The target was a DNA-binding HTH domain-containing protein from an Acidobacteriota bacterium; the sequence shown may be one domain of it.

Target sequence: MRNRLEMIIAEMLEMGIRLPLARKDFEKAYLRLALEKNHGHRLATARSLGIHRNTLKNKLVKHRLSAISGNGKGRVRRAGEADSPRRKN

Starting binder, a nanobody numbered sequentially along the chain: EVQLVESGGGLVQTGDSLRLSCAASGSTISGLHVAWFRQAPGKQRELVARVDPDDDTGYADFAKVRFTISRDTAKQTVYLQMSSLRPEDTAVYYCAVLQGFQLYWGQGTQVTVSS

Folding the sequences together gives this model.
Amino acid sequence: MRNRLEMIIAEMLEMGIRLPLARKDFEKAYLRLALEKNHGHRLATARSLGIHRNTLKNKLVKHRLSAISGNGKGRVRRAGEADSPRRKN
Amino acid sequence: EVQLVESGGGLVQTGDSLRLSCAASGSTISGLHVAWFRQAPGKQRELVARVDPDDDTGYADFAKVRFTISRDTAKQTVYLQMSSLRPEDTAVYYCAVLQGFQLYWGQGTQVTVSS
């Protein structure tokens, strides 16, 4: 009997999703939900995840999740828009 | 919840081309995994083509030369361009989207290729 996670993985394999991208998808979802649980607060989110805030910051950039952060800088931009000029933070 | 509607299927002759469309509503398909599958009578459903969130594409061996998948995010539509169709391409073609780690399917569109 497969659990819910294994059922999702089986579907992803059926779609031909390769391992590096599956890892990226999982991490993105985990971070997004952790941010939502912590109301967009990056420091609280990093603490709850057991990682340093700079590690979280780098991961949020990598996954293009900076637009949903409640980090007091700038307004959240719509997901899927082209780049944000966030060169310095 | 995303909803998918396929169209563009029909009866065609060997050697013809068809473009299948998968129109998405209720959610954006931007940045999602999208794929076309097909299922011939008495056979298992098989992957035809996929497009990844970064718009990288992949194809089953039988599709690599003759079929092209593409995504138009402005129209919220995914296409399967099929050329040089053969009778063995006869099947119901389905589009599928992975959203929130759930797989959503369209109802399918029939493609029938006569000799």

Nothing here was measured in a laboratory: the structures and the effects on binding are all computed predictions.

## Candidate 1: V34W, A35L, L103K

Two mutations fell in CDR1 and one in CDR3 of the starting binder. V34 and A35 only grazed the target's M15, while L103 lay against the target's E11 and M15. The candidate was expected to hurt binding badly, so the starting binder remained the running best. No trustworthy placement on the target emerged, which leaves no new contacts to read. A likely factor was K103, which put a charge where a greasy side chain had met M15, but the two enlarged CDR1 residues may have contributed.

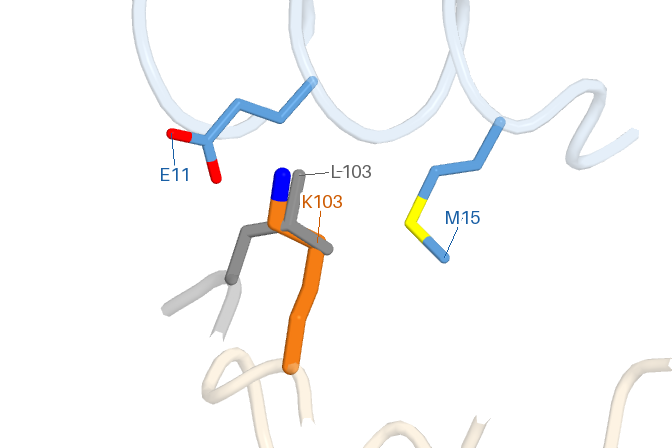
Close-up of L103K, with the old side chain in gray, the new one in orange and the target's E11 and M15 in blue. Throughout, dashed lines are the polar contacts of just the one model drawn; the text counts only contacts that most of the models share.

## Candidate 2: L103I

This single mutation swapped one greasy CDR3 residue for another of the same size. L103 touched the target's E11 and M15. The change was expected to hurt, plainly though not drastically, and the starting binder was kept. I103 still met both E11 and M15, so the contacts do not explain the loss.

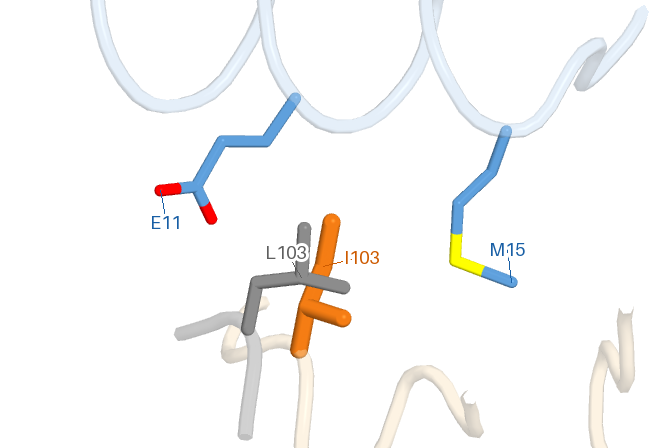
Close-up of L103I beside the target's E11 and M15.

## Candidate 3: D52R, D54N, L98V

In CDR2, D52 formed a salt bridge with the target's R18 and touched L21, and D54 formed one with K24. In CDR3, L98 rested on M12 and M15. Together the three mutations were expected to make little difference, and the starting binder stayed in place. The binder shifted on the target. R52 now bonded to the backbone of G16 despite sitting near the like-charged R18, N54 held nothing steadily, and V98 reached I17 as well as M12 and M15. H33 lost its contacts with L21 and D25, while F101 gained L5. The new contacts may have offset the lost salt bridges, though the trial cannot separate the three effects.

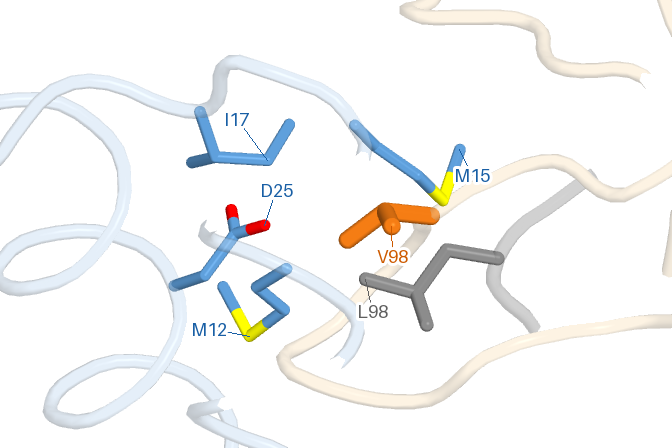
Close-up of L98V with the target's M12, M15, I17 and D25.

## Candidate 4: A35V, F101Y

A35 in CDR1 scarcely met the target's M15. F101 in CDR3 was far more engaged, lying against I8, M12, D25 and A29. Binding was expected to suffer badly from this pair, and the starting binder carried on as the running best. The model gave no dependable placement. Tyrosine keeps the aromatic ring but adds a polar hydroxyl, which may have suited this largely greasy patch poorly; A35V could also have played a part.

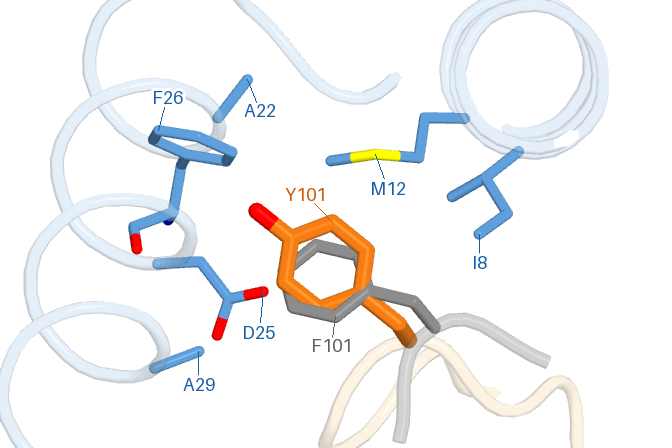
Close-up of F101Y with the target's I8, M12, A22, D25, F26 and A29.

## Candidate 5: H33R, D52K, L98I

H33 in CDR1 touched the target's I17 and L21 and formed a hydrogen bond with D25. D52 paired with R18 and touched L21, and L98 sat on M12 and M15. A severe loss was expected, so none of the three mutations was carried forward. Again no reliable placement was found. Two added positive charges, in a region that already holds the target's R18, may have been too many at once, but no mutation was tested alone.

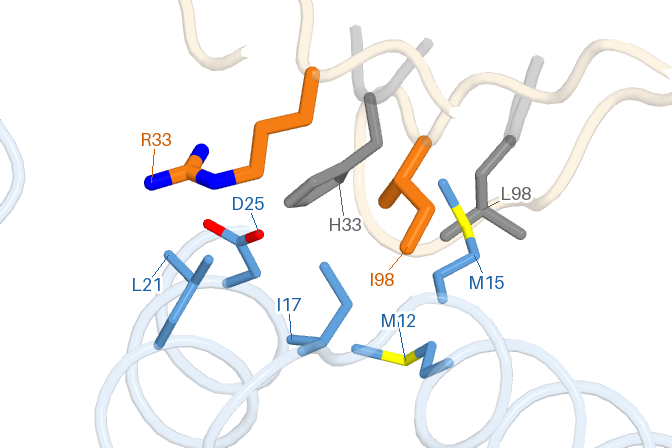
Close-up of H33R and L98I with the target's M12, M15, I17, L21 and D25.

## Candidate 6: H33K, V34P

Both mutations were in CDR1 of the starting binder. H33 touched I17 and L21 and hydrogen-bonded to D25; V34 made only slight contact with M15. The predicted effect on binding was close to nil, and the starting binder was retained. K33 kept I17 and L21 and formed a salt bridge with D25, while P34 still only skimmed M15. In CDR3, L98 moved from M12 and M15 to I17. The positive charge of K33 beside the negative D25 probably helped make up for the lost histidine.

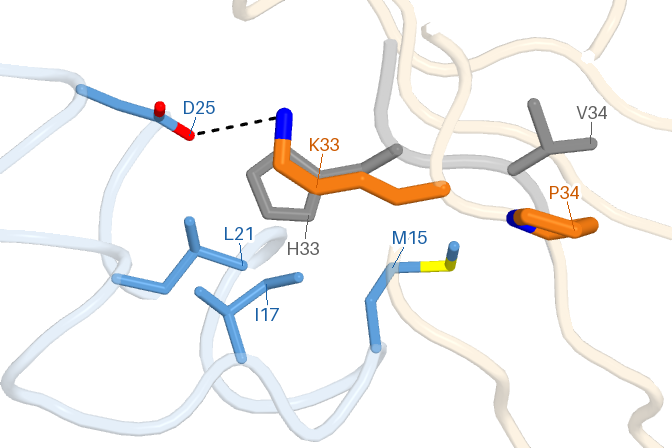
Close-up of H33K and V34P with the target's M15, I17, L21 and D25.

## Candidate 7: H33I, F101Q, L103V

Three contact residues changed together. H33 met I17, L21 and D25; F101 covered I8, M12, D25 and A29; L103 met E11 and M15. The set was expected to hurt badly, and the starting binder was still the one to beat. No placement could be trusted. Q101 is polar where F101 had met mostly greasy residues, a plausible cause, although I33 also gave up the ability to hydrogen-bond with D25.

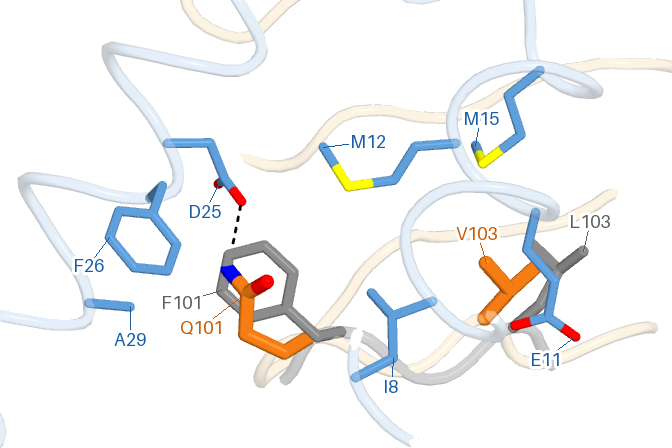
Close-up of F101Q and L103V with the target's I8, E11, M12, M15, D25, F26 and A29.

## Candidate 8: V34M, Q99K

V34, in CDR1, had only a marginal contact with the target's M15, and Q99, in CDR3, had no lasting contact at all. The pair was expected to help, and both mutations entered the running best. M34 still did little more than touch M15, and K99 made no steady contact. The direct contacts therefore do not account for the gain, and the trial does not show which mutation mattered.

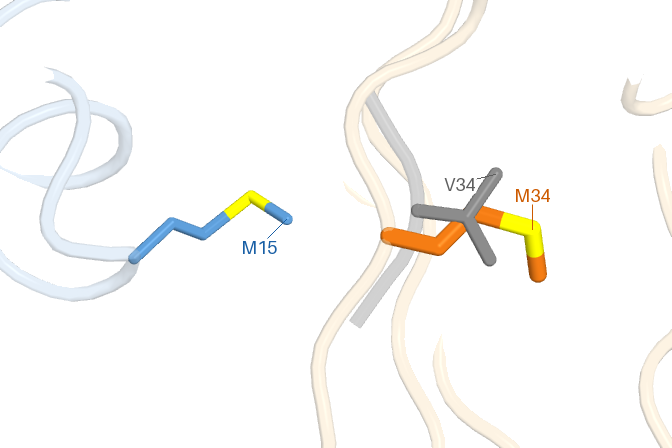
Close-up of V34M beside the target's M15.

## Candidate 9: H33Y, D52G, V97P

Made on the background with M34 and K99, this candidate changed one residue in each CDR. H33 touched I17 and L21 and bonded to D25, D52 paired with R18 and touched L21, and V97 lightly met M15. It was expected to hurt badly, and the running best did not change. No dependable placement resulted. Proline stiffens a backbone, so P97 may have disturbed CDR3, but the loss of D52's charge cannot be ruled out.

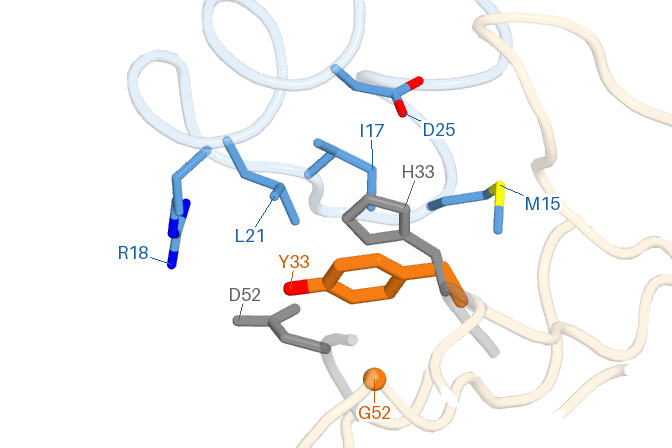
Close-up of H33Y and D52G with the target's M15, I17, R18, L21 and D25.

## Candidate 10: R50Y, V97T, F101A

R50 in CDR2 hydrogen-bonded to the backbone of the target's G16 and touched G16 and R18, despite the like charge of R18. V97 had a slight contact with M15, and F101 lay against I8, M12, D25 and A29. The three together were expected to hurt plainly, and M34 and K99 remained the only mutations carried. Y50 kept only G16, T97 still just met M15, and A101 was left with a hydrogen bond from its own backbone to D25. Elsewhere R45 gained a salt bridge with E11. The small alanine gave up most of the greasy surface of F101, a likely part of the loss.

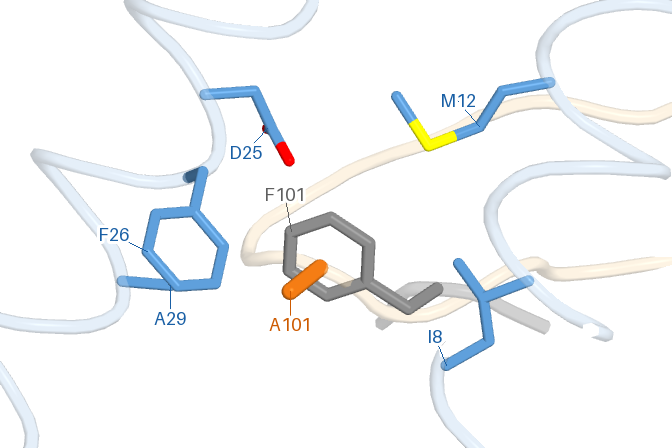
Close-up of F101A with the target's I8, M12, D25, F26 and A29.

## Candidate 11: F101L

Here F101 was changed alone. In the running best it touched I8, M12, D25 and A29. The replacement was expected to be about neutral, so F101 was kept. L101 met M12, D25, F26 and A29, giving up I8 and gaining F26. Leucine is also large and greasy, which probably explains why it could stand in for phenylalanine.

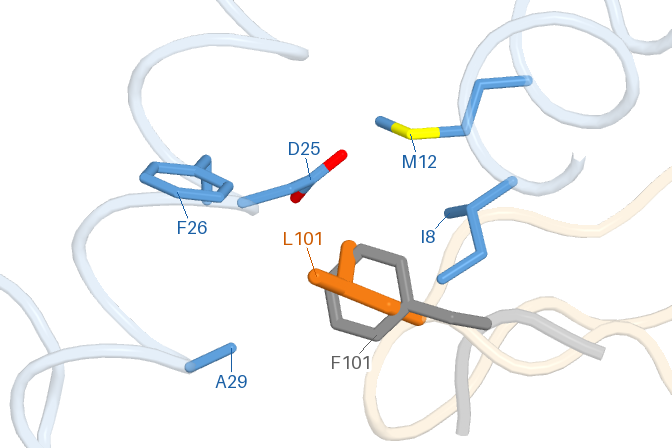
Close-up of F101L with the target's I8, M12, D25, F26 and A29.

## Candidate 12: M34V, F101P, L103V

This candidate returned position 34 to valine and changed two CDR3 residues. M34 barely met M15, F101 covered I8, M12, D25 and A29, and L103 touched E11 and M15. Binding was expected to drop sharply, and the running best was left as it was. The model did not settle on a believable placement. Proline is smaller than phenylalanine and has no aromatic ring, so it probably filled the patch around M12 less well, though the three changes cannot be separated.

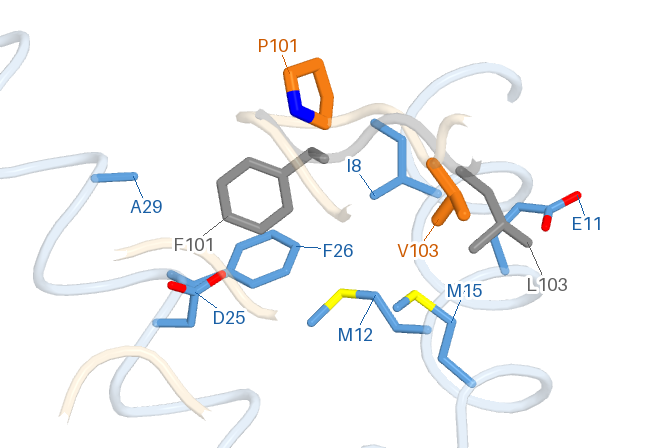
Close-up of F101P and L103V with the target's I8, E11, M12, M15, D25, F26 and A29.

## Candidate 13: D52Q, L103Y

D52 formed its salt bridge with R18 and touched L21, while L103 lay on E11 and M15. Changing both was expected to hurt a great deal, and neither mutation was adopted. No reliable placement was found. Tyrosine is bulkier and more polar than leucine, so Y103 may have fitted poorly beside M15; Q52 also lacks the charge that paired with R18.

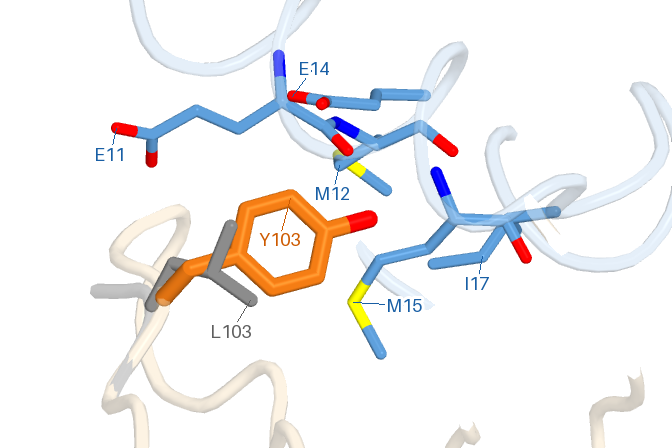
Close-up of L103Y, the variant laid onto the earlier design's pose, with the target's E11, M12, E14, M15 and I17.

## Candidate 14: R50H

R50, in CDR2, bonded to the backbone of G16 and touched G16 and R18. Replacing it alone was expected to hurt, by a clear but not extreme margin, so R50 stayed in the running best. H50 touched only G16. H33 switched its hydrogen bond from D25 to the backbone of M15, and L98 lost M15. Histidine is smaller than arginine, and the shorter reach probably cost contacts here.

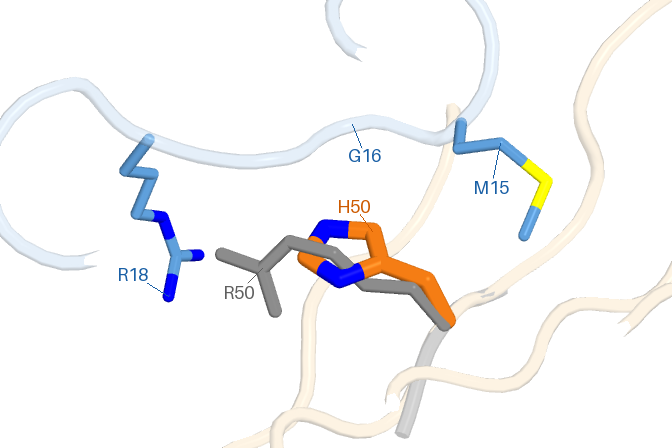
Close-up of R50H with the target's M15, G16 and R18.

## Candidate 15: R50K, D52Q

Both mutations sat in CDR2, where R50 held G16 and touched R18, and D52 paired with R18 and rested on L21. The pair was expected to hurt plainly, and the running best kept R50 and D52. K50 preserved the hydrogen bond to the backbone of G16 but no longer lay against R18. Q52 still touched L21. L98 lost both M12 and M15. Uncharged Q52 could not replace the salt bridge with R18, a probable contributor, though K50 changed at the same time.

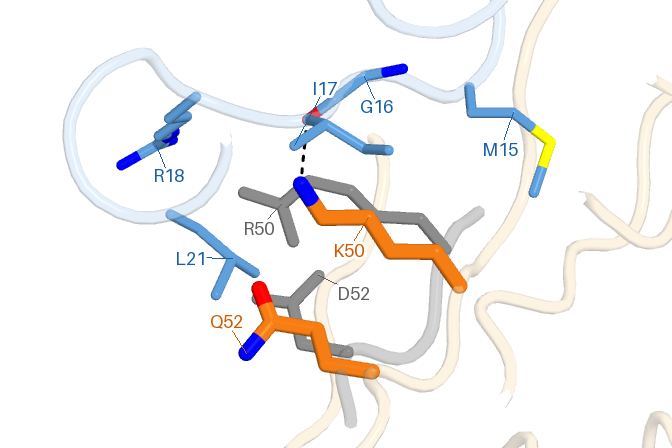
Close-up of R50K and D52Q with the target's M15, G16, I17, R18 and L21.

## Candidate 16: L98F

L98, in CDR3, touched the target's M12 and M15. This lone mutation was expected to help, and F98 joined M34 and K99 in the running best. F98 met M12 and I17, while A35 picked up contact with M15. The larger greasy ring probably suited the greasy side chains of M12 and I17.

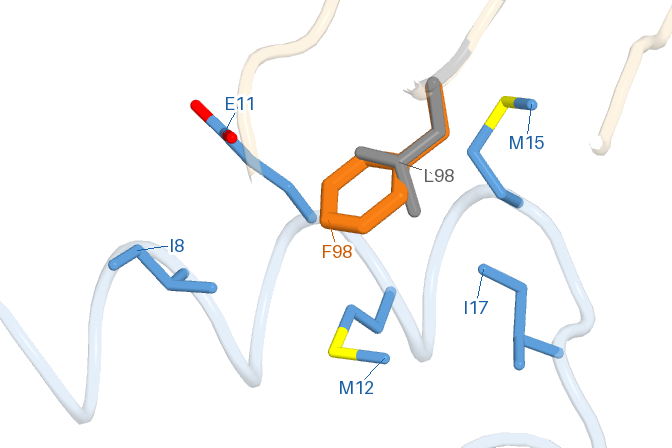
Close-up of L98F, the old binder laid onto the new pose, with the target's I8, E11, M12, M15 and I17.

## Candidate 17: F98L, G100Y, L103V

All three mutations were in CDR3. F98 touched M12 and I17, G100 held nothing steadily, and L103 met E11 and M15. The combination was expected to help, and all three became part of the running best. L98, back at its original identity, now met M12, I17 and D25, and V103 kept E11 and M15. Y100 touched K28, A29 and R32, and its backbone hydrogen-bonded to D25. H33 moved its hydrogen bond from D25 to the backbone of M15. The broad new contact surface of Y100 is a plausible source of the gain, but the trial does not isolate it.

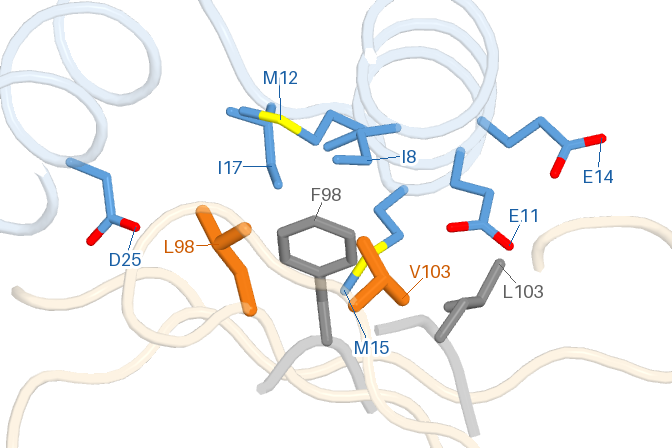
Close-up of F98L and L103V with the target's I8, E11, M12, E14, M15, I17 and D25.

## Candidate 18: T28S, H33L, V103I

T28 in CDR1 had no steady contact. H33 touched M15, I17 and L21 and hydrogen-bonded to the backbone of M15, and V103 lay against E11 and M15. The three were expected to hurt badly, so H33 and V103 were retained along with T28. L33 kept I17 and L21 but lost M15, S28 remained without contact, and I103 still met E11 and M15. Leucine's side chain cannot hydrogen-bond, which probably accounts for part of the loss.

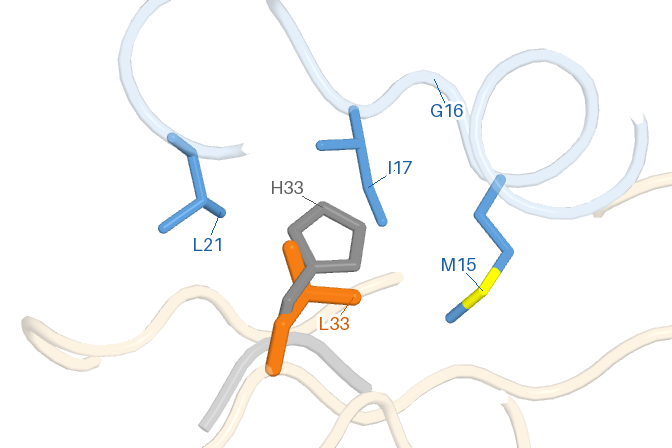
Close-up of H33L with the target's M15, G16, I17 and L21.

## Candidate 19: A96I

A96, in CDR3, rested on the target's M15. Enlarging it was expected to hurt severely, and A96 was kept. I96 still met M15, but H33 lost both its hydrogen bond and its contact there, and P53 lost L21. The extra bulk probably disturbed neighboring contacts, since no other mutation was present.

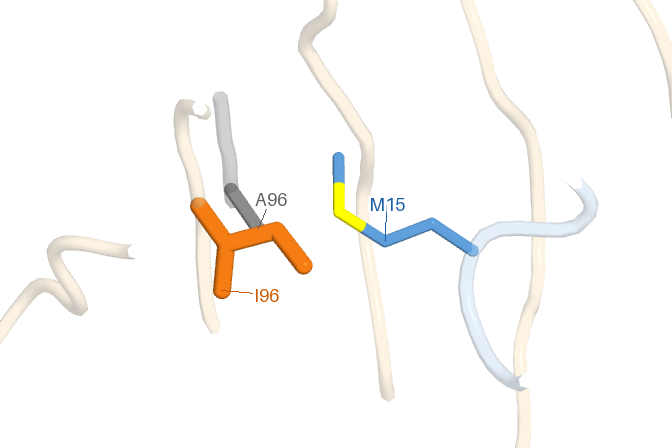
Close-up of A96I beside the target's M15.

## The overall best

Candidate 17 ended as the overall best, with a predicted gain over the starting binder that was large. It carried V34M, Q99K, G100Y and L103V, with L98 as at the start.

Final binder: EVQLVESGGGLVQTGDSLRLSCAASGSTISGLHMAWFRQAPGKQRELVARVDPDDDTGYADFAKVRFTISRDTAKQTVYLQMSSLRPEDTAVYYCAVLKYFQVYWGQGTQVTVSS

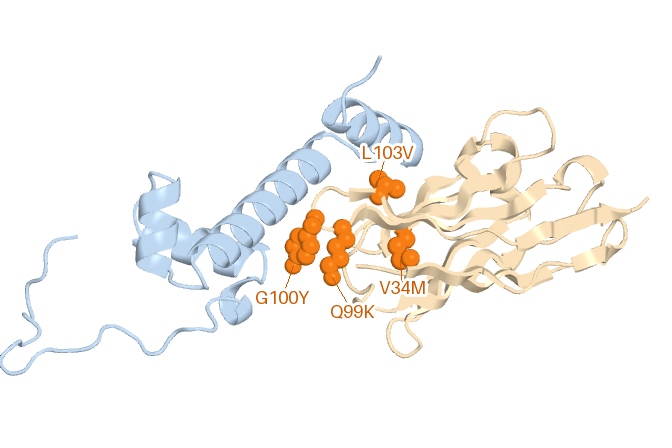
The whole final complex, with the target in pale blue, the binder in pale orange and the side chains that differ from the start as orange spheres.

## What this target wants from a binder

The predictions favor a greasy CDR3 surface against the target's I8, M12, M15 and I17, with polar contacts at its edges. Position 101 wants a large greasy side chain: phenylalanine and leucine were nearly equal, while alanine, tyrosine, glutamine and proline all appeared in losing combinations. Position 98 accepted leucine or phenylalanine. Position 103 worked as leucine or valine; isoleucine hurt when tested alone, for reasons the contacts do not show. Position 96 should stay small. Tyrosine at 100 is worth keeping for its reach to K28, A29 and R32, although its benefit was never separated from its partners'.

In CDR1, H33 combined greasy contact with a hydrogen bond, first to D25 and later to the backbone of M15. Lysine was tolerated there alongside V34P, whereas leucine, isoleucine, arginine and tyrosine came only in badly losing sets. In CDR2, R50 is best left alone: histidine hurt by itself, and lysine and tyrosine were in losing sets. D52 is less certain. Its salt bridge with R18 was absent from the final model, and arginine was tolerated in one combination, but lysine, glycine and glutamine were all in losing ones.

The framework residues F37, R45, L47 and W105 also touched the target in the final model, but were never varied. The gain that came with V34M and Q99K remains unexplained by contacts. Above all, the predictions warn against polar or undersized replacements for F101 and added bulk at A96.